# Fitting a minibinder to a fatty acid-binding protein

A lone lysine supplies the only charged side chain in a small, largely hydrophobic patch on fatty acid-binding protein 9-like. That patch, part helix and part loop, is the site for an 88-residue minibinder. Every structure and outcome here comes from prediction, with no measured affinity behind it.

The target sequence: MVEPFLGTWKLVSSENFEDYMKELGVDTAARSVAGLQKPSITISADGDMVRITTESPLINTEICFKLGEEFDETTADNRKVESIVTLEGGSMIHTQKWLGKETTIKRKIVNGKMVVECTMNHIVSTRIYEKV

The starting binder: QSLAEYRKLLERALKLAEKQPQAKEFLEMMKEKASKEEEVDRDELKAAFIVQRLTLRLLKKEAKKYGGSEERIKEVEKIIREVDRALQ

Predicted structure:
């Protein structure tokens, strides 16, 4: 069920995000800009459509999708990827594929906080959000 | 293009950012990071100046939005020009 994820969330901690972005191939300036941001994520649903909006002073993104259906996405770091978002075991799993590569963004609720695990190859970044 | 020059321009920008909360927050984070670094490679320093320029543009935008004086805006523009020269 997507309901636990609905609402607006603010970043409160971040680990290994620099290394994750390096593994994605994000250049030094872009990584530095992203590292300064403490984004808010708003997750909403309208019928079978889910929307995830990320807002910060220098970086803003939005995706809209149906669970289990592939969609085209252009990421904040300008990768053009094929994406799919699924719910598995209470986790929302966003898979991005491009140029033979793959990364996952796994969102789960732990003790009322949203824990976001970003994985590329063997690099894992953990970012924790609190509901506002 | 040097770390000392980067720090000097950052301090000048911070003095101009008292009423611009988003740009001030970023400049303070940049100052803290810079205070912990004793050496940076050439690419890292260039990236730092690029980020400084983007943050100064945000500072100028916020100053215009929240009624900053023309004198403060001109001072921010002077810093941007010095950063541009450092990047050439």
């Amino acid at each position: 069920m997507v309901e636990p994820f609905l609402g607006t969330w603010k970043l409160v901690s971040s680990e290994n995000f620099e290394d994750y972005m390096k593994e994605l191939g994000v250049d030094t300036a872009a990584r530095s800009v992203a590292g300064l941001q403490k984004p808010s994520i708003t997750i909403s649903a309208d019928g079978d459509m889910v929307r995830i909006t990320t807002e910060s002073p220098l970086i803003n993104t939005e995706i809209c999708f149906k669970l289990g259906e592939e969609f085209d996405e252009t990421t904040a770091d300008n990768r053009k990827v094929e994406s799919i978002v699924t719910l598995e075991g209470g986790s929302m799993i966003h898979t991005q594929k491009w140029l033979g590569k793959e990364t996952t963004i796994k969102r789960k609720i732990v003790n009322g906080k949203m824990v976001v695990e970003c994985t590329m190859n063997h690099i894992v970044s953990t970012r924790i959000y609190e509901k506002v | 293009q040097s770390l000392a020059e980067y720090r000097k321009l950052l301090e000048r920008a911070l003095k101009l950012a008292e009423k611009q909360p988003q740009a001030k927050e970023f400049l303070e984070m940049m100052k803290e990071k810079a205070s912990k670094e004793e050496e940076v490679d050439r690419d890292e320093l260039k990236a730092a100046f690029i980020v400084q320029r983007l943050t100064l543009r945000l500072l100028k935008k916020e100053a215009k939005k929240y009624g900053g004086s023309e004198e403060r805006i001109k001072e921010v523009e002077k810093i941007i020009r010095e950063v541009d020269r450092a990047l050439q």

In the starting model, the binder's second helix lies against target Leu36, Lys38, Pro57 and Leu58. Its third helix covers target Thr28, Ala29 and Ser32 and also reaches target Leu58. Each step makes one or more swaps in the parent sequence, meaning the best binder design so far.

## 1. Leu54 to Lys and Leu58 to Tyr

Does swapping binder Leu54 to Lys and Leu58 to Tyr hurt or help predicted binding? It helps. On the third helix, Lys54 rests against target Val33, which the leucine only grazes. The broader Tyr58 keeps target Leu58 and adds its neighbor Pro57, although binder Met30 loses target Leu36. Either swap could be responsible, and both enter the parent sequence.

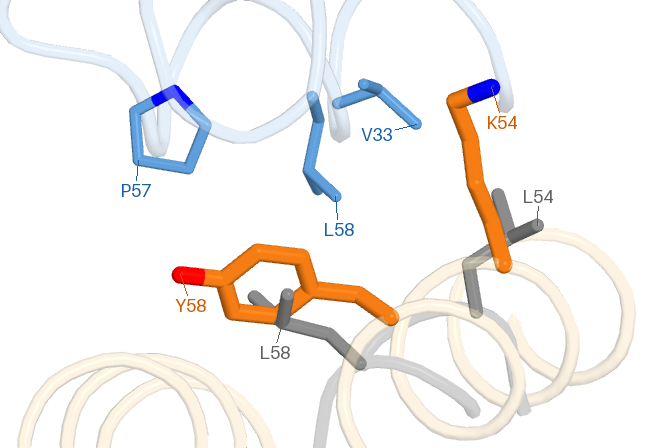
Binder Leu54 to Lys and Leu58 to Tyr beside target Val33, Pro57 and Leu58, with old side chains gray, new ones orange and target residues blue. Only one of the repeated predictions is pictured each time, with dashes for its possible hydrogen bonds; only those that persist from model to model count as bonds in the text.

## 2. Lys54 to Gln

Is the Lys54 to Gln variant a stronger or weaker binder than the parent sequence? Much weaker, by prediction. Glutamine still meets target Val33, while binder Gln22 loses target Pro57. The lost length or positive charge may matter, but the contacts hardly explain so large a drop.

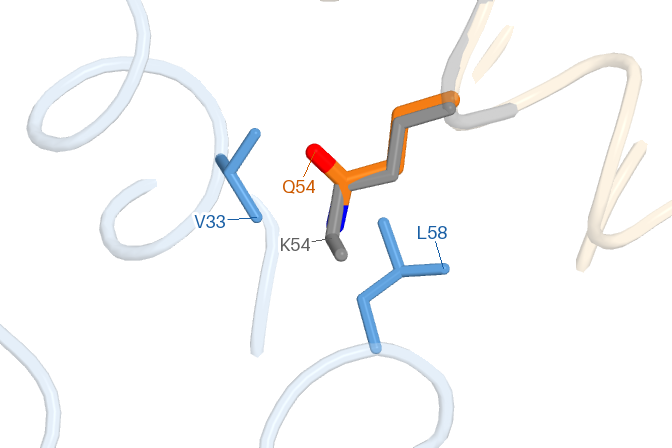
Binder Lys54 to Gln near target Val33 and Leu58.

## 3. Ile50 to Phe

Say we swap Ile50 to Phe: gain, loss or no real change? A large predicted loss. Both side chains touch target Ala29, but binder Gln22 again parts from target Pro57. The bulky ring may disturb how the binder sits.

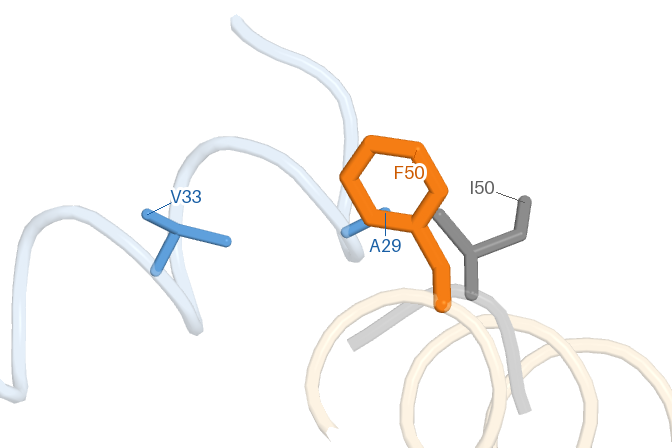
Binder Ile50 to Phe near target Ala29 and Val33.

## 4. Phe26 to Met

Does Phe26 to Met make a stronger binder? Yes, it is predicted to be far stronger, and it joins the parent sequence. Like the ring it replaces, methionine nestles among target Leu36, Pro57 and Leu58. Nearby, binder Met30 regains target Leu36, and binder Glu25 now lies against its salt-bridge partner, target Lys38. A flexible chain plausibly lets the second helix settle more snugly.

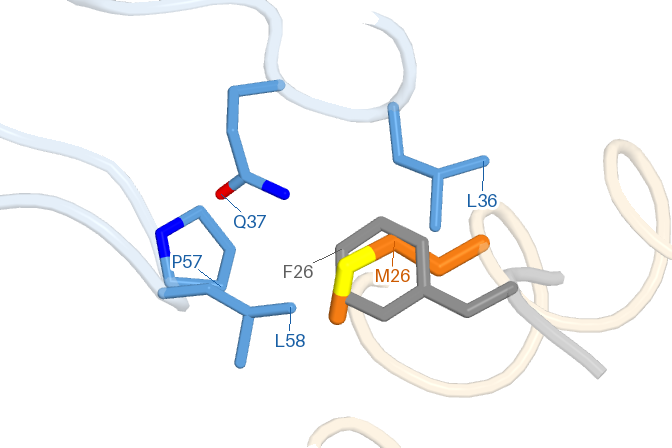
Binder Phe26 to Met among target Leu36, Gln37, Pro57 and Leu58.

## 5. Swaps at 22, 26, 50 and 54

Would Gln22 to Asp, Met26 to Gly, Ile50 to Met and Lys54 to Asn together bind better or worse? Far worse in the prediction, which cannot place the binder reliably. Glycine removes the side chain spanning target Leu36, Pro57 and Leu58, a likely cost, but every swap here alters an interface position.

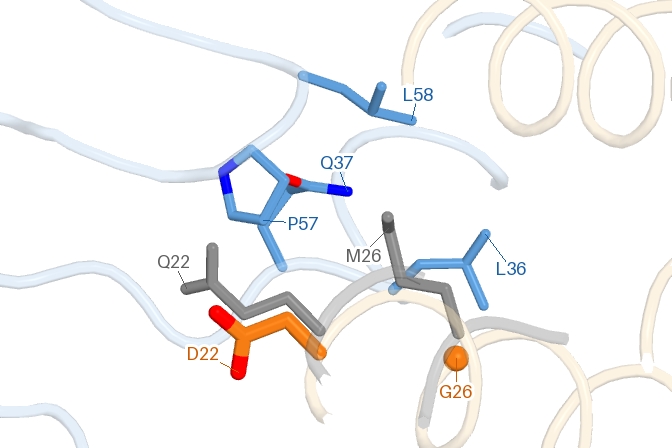
Binder Met26 to Gly and Gln22 to Asp, overlaid on the parent's pose near target Leu36, Gln37, Pro57 and Leu58.

## 6. Lys19 to Gly

Is predicted binding up, down or flat after Lys19 to Gly? Flat. Neither residue makes lasting contact with the target from this binder loop, and the parent sequence keeps its lysine.

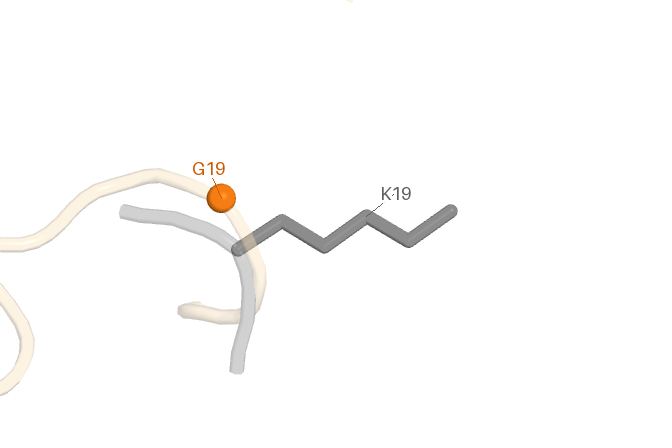
Binder Lys19 to Gly, with no target residue close enough to draw.

## 7. Met29 to Glu

Does Met29 to Glu hurt or help modelled binding? Neither. Glutamate preserves the contact with target Leu36 and forms a salt bridge to target Lys38, but binder Glu25 lets go of that lysine. One charge pair seems simply to replace another, and Met29 stays.

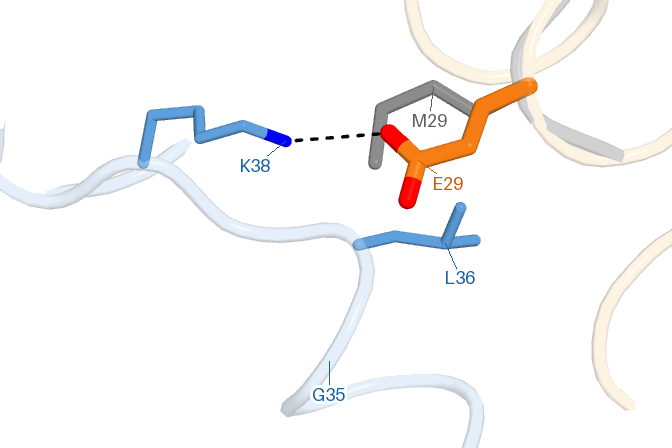
Binder Met29 to Glu beside target Gly35, Leu36 and Lys38.

## 8. Swaps at 22, 33, 47 and 50

Is a variant with Gln22 to Leu, Lys33 to Gly, Ala47 to Leu and Ile50 to Pro stronger or weaker? Much weaker, as computed, with no dependable bound arrangement. In the parent, Ala47 and Ile50 both meet target Ala29. Proline and glycine tend to destabilize helices, and leucine may crowd the interface, but these effects cannot be separated here.

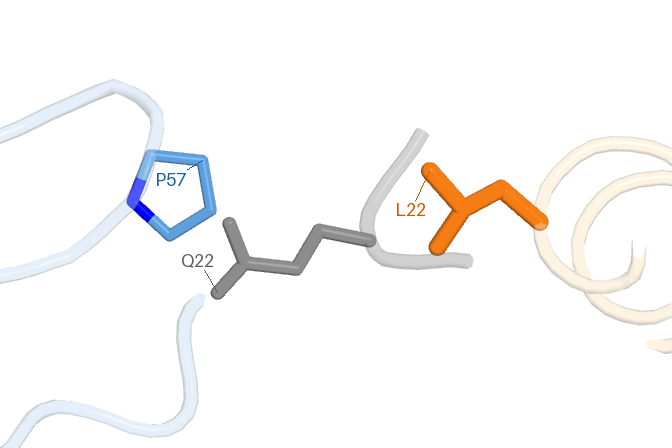
Binder Gln22 to Leu, overlaid on the parent's pose near target Pro57.

## 9. Met29 to Glu and Gln52 to Met

Suppose we pair Met29 to Glu with Gln52 to Met: gain, loss or no real change? No real change is predicted, and neither swap is kept. Binder Glu29 again takes target Lys38 from binder Glu25. Position 52 has no stable contact before or after and appears to add nothing.

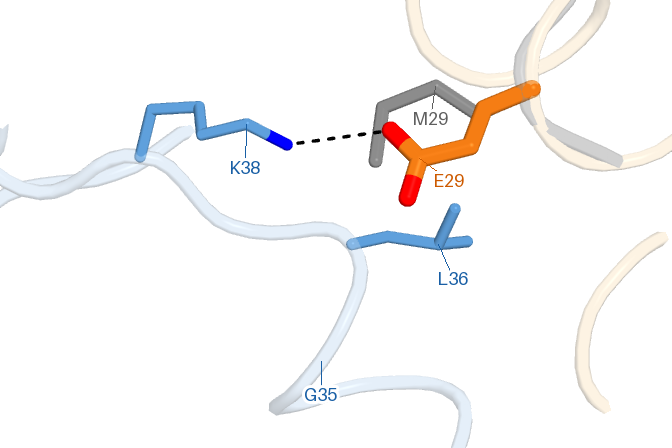
Binder Met29 to Glu with target Gly35, Leu36 and Lys38.

## 10. Ala47 to Leu

Is the Ala47 to Leu variant stronger than the parent sequence? No, it is predicted to be far weaker. Leucine still touches target Thr28 and Ala29, but binder Ile50 loses target Ala29, and binder Val51 loses the contacts it has by now with target Ala29 and Val33. The larger side chain probably wedges the third helix away.

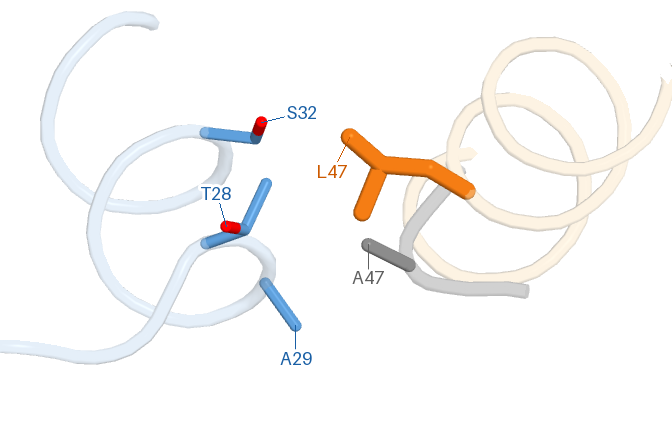
Binder Ala47 to Leu facing target Thr28, Ala29 and Ser32.

## 11. Swaps at 25, 33, 54 and 55

Would Glu25 to Asp, Lys33 to Glu, Lys54 to Arg and Thr55 to Val together bind better or worse? Better, by prediction, and all four pass into the parent sequence.

Arg54 stays against target Val33 and adds a hydrogen bond to the backbone of target Leu58, a role suited to its long chain and polar tip. Asp25 keeps the salt bridge to target Lys38 with less packing. Glu33 gives up a faint touch on target Ser32, while Val55, like threonine, only skims target Leu36 and Leu58. The hydrogen bond is an appealing explanation, but no variant isolates it.

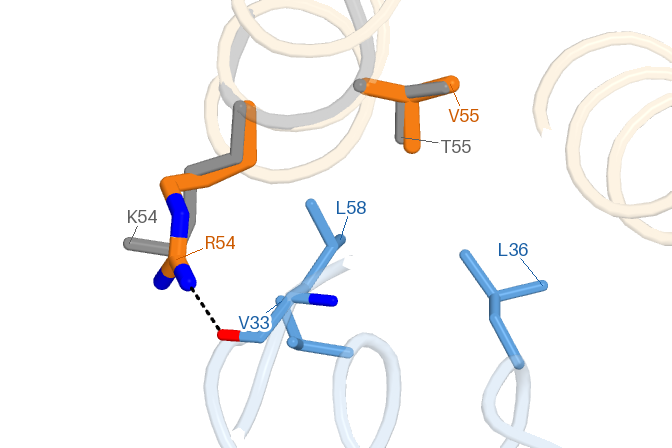
Binder Lys54 to Arg and Thr55 to Val near target Val33, Leu36 and Leu58.

## 12. Met26 to Ala and Arg54 to Val

Up, down or flat: where does computed binding go after Met26 to Ala and Arg54 to Val? Sharply down, and the binder's placement becomes uncertain. Alanine is probably too short to span target Leu36, Pro57 and Leu58, and valine's side chain cannot supply arginine's hydrogen bond.

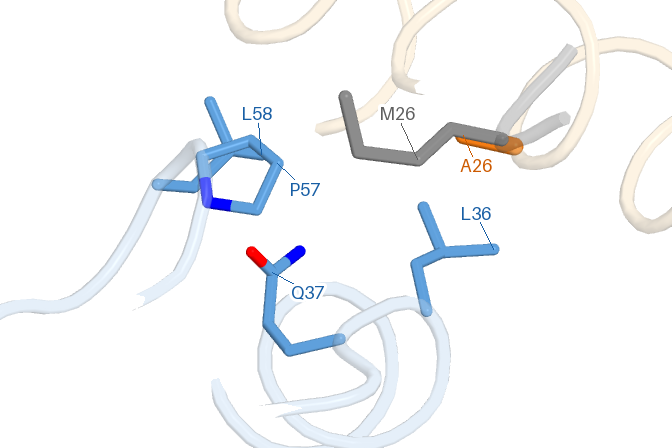
Binder Met26 to Ala, overlaid on the parent's pose near target Leu36, Gln37, Pro57 and Leu58.

## 13. Swaps at 19, 26, 33 and 54

Do Lys19 to Gly, Met26 to Leu, Glu33 to Lys and Arg54 to Leu hurt or help? Together they hurt predicted binding. Leu26 holds target Leu36 and Pro57 but misses target Leu58. Leu54 loses the hydrogen bond and merely brushes target Val33 and Leu58, and binder Asp25 loses its salt bridge. These changes look more important than Gly19, which stays clear, or Lys33, which grazes target Ser32.

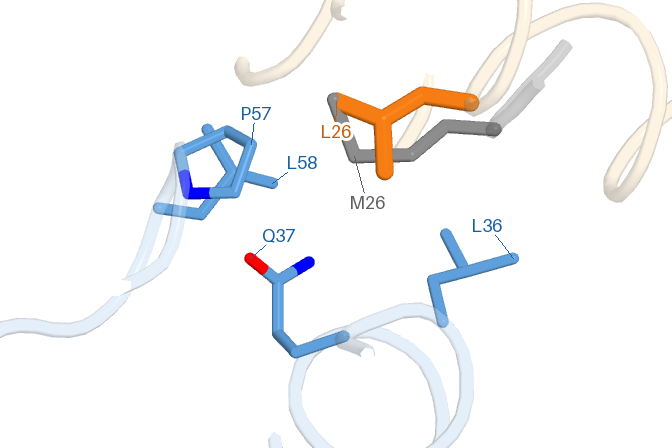
Binder Met26 to Leu among target Leu36, Gln37, Pro57 and Leu58.

## 14. Val51 to Arg

Does Val51 to Arg give a stronger or weaker binder? A much weaker one in the model, with no trustworthy position on the target. Valine fits against target Ala29 and Val33, a nonpolar surface that likely offers arginine neither room nor a partner for its charge.

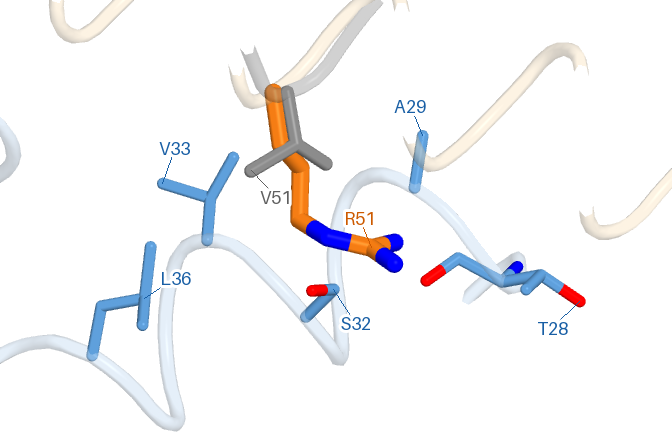
Binder Val51 to Arg, overlaid on the parent's pose near target Thr28, Ala29, Ser32, Val33 and Leu36.

## 15. Asp25 to Glu and Met30 to Gln

Say we introduce Asp25 to Glu and Met30 to Gln: gain, loss or no real change? A predicted loss, which the contacts do not explain. Glu25 keeps the salt bridge to target Lys38 and adds packing, and Gln30 still meets target Leu36. A polar amide may suit that leucine less well than methionine does.

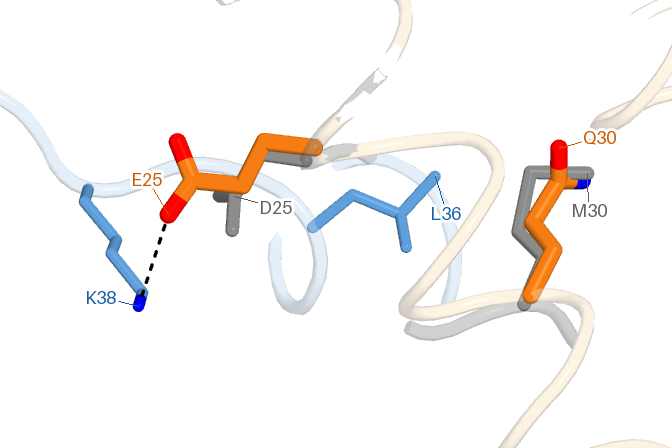
Binder Asp25 to Glu and Met30 to Gln beside target Leu36 and Lys38.

## 16. Arg54 to His and Val55 to Phe

Is the binder stronger with Arg54 to His and Val55 to Phe? No, it is modelled as far weaker, and its docking is unresolved. Histidine may fall short of the target backbone that arginine reaches, while phenylalanine may crowd target Leu36 and Leu58, which valine only skims.

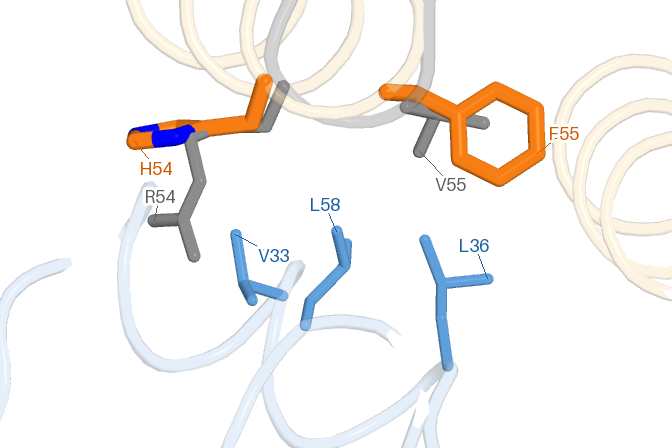
Binder Arg54 to His and Val55 to Phe near target Val33, Leu36 and Leu58.

## 17. Swaps at 25, 26, 46 and 54

Would a variant with Asp25 to Glu, Met26 to Leu, Lys46 to Arg and Arg54 to Lys bind better or worse? Worse, the prediction says. The salt bridge to target Lys38 survives, and position 46 stays off the interface. However, Leu26 again misses target Leu58, and Lys54 keeps target Val33 without the backbone hydrogen bond. A looser hold on that target loop may be the cost.

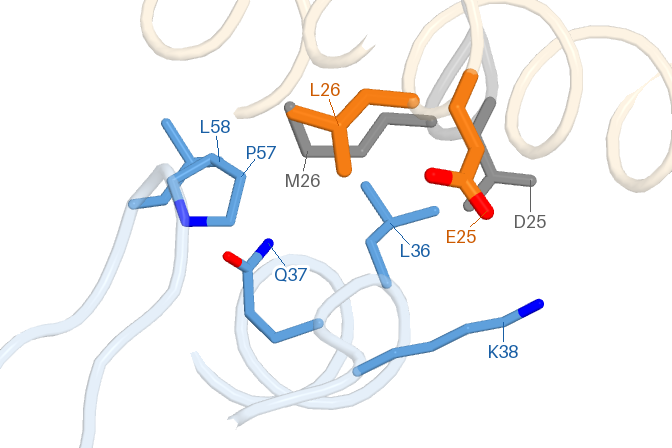
Binder Met26 to Leu and Asp25 to Glu with target Leu36, Gln37, Lys38, Pro57 and Leu58.

## 18. Swaps at 29, 30, 51 and 55

Is expected binding up, down or flat after Met29 to Glu, Met30 to Ser, Val51 to Asn and Val55 to Glu? Far down, with no convincing complex. Polar groups replace the nonpolar ones facing target Ala29, Val33 and Leu36, and burying them is probably costly. Since Met29 to Glu is neutral in step 7, suspicion falls on the others.

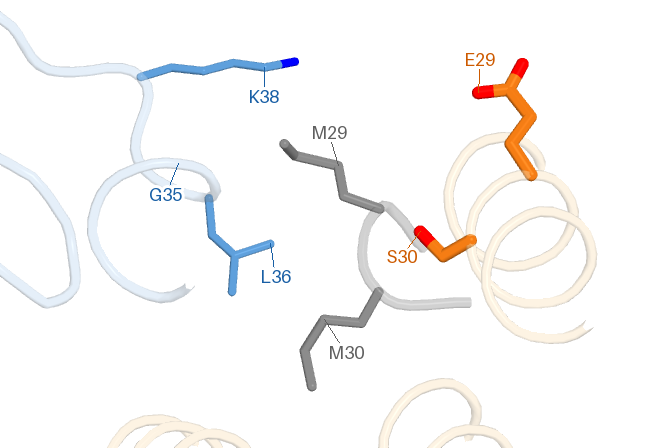
Binder Met29 to Glu and Met30 to Ser, overlaid on the parent's pose near target Gly35, Leu36 and Lys38.

## 19. Asp25 to Ala and Tyr58 to Val

Do Asp25 to Ala and Tyr58 to Val hurt or help predicted binding? They hurt badly. Alanine cannot pair with target Lys38, and valine scarcely reaches target Pro57 and Leu58, which tyrosine covers. The binder also shifts, and its Arg54 no longer rests on target Val33. Either swap, or both, could drive the decline.

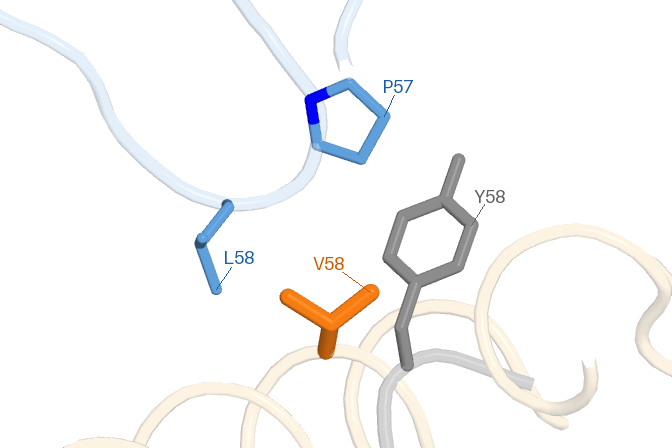
Binder Tyr58 to Val beside target Pro57 and Leu58.

## What this target wants

The best design comes from step 11 and carries the swaps of steps 1 and 4 as well. It is predicted to bind far better than the starting binder, with a confidently modelled interface.

Its sequence: QSLAEYRKLLERALKLAEKQPQAKDMLEMMKEEASKEEEVDRDELKAAFIVQRRVLRYLKKEAKKYGGSEERIKEVEKIIREVDRALQ

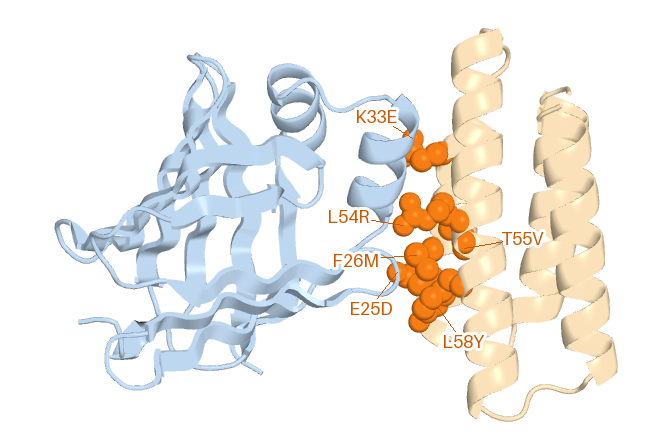
The final complex, with the target pale blue, the binder pale orange and side chains that differ from the start as orange spheres.

On the binder's second helix, the predictions favor a flexible hydrophobic side chain at 26, where methionine spans target Leu36, Pro57 and Leu58 and is the only improvement traced to a single swap. Binder Gln22 adds contact with target Pro57, and binder Met29 and Met30 cover target Leu36, though position 29 tolerates glutamate. An acidic residue, here Asp25, pairs with target Lys38, and a second acid nearby brings no predicted gain.

On the third helix, they favor a small alanine at 47 and compact aliphatic residues at 50 and 51, facing the target surface formed by Thr28, Ala29 and Val33. Position 54 does best with a long, positively charged side chain, with arginine also reaching the target backbone, and tyrosine at 58 covers target Pro57 and Leu58. The evidence for both arginine and tyrosine comes from combined swaps.

The predictions argue against extra bulk at binder positions 47 and 50, arginine at 51 and glutamine at 54. Less directly, they also discourage small side chains at 26 and 58, a polar residue at 30, and glycine or proline within the contacting helices.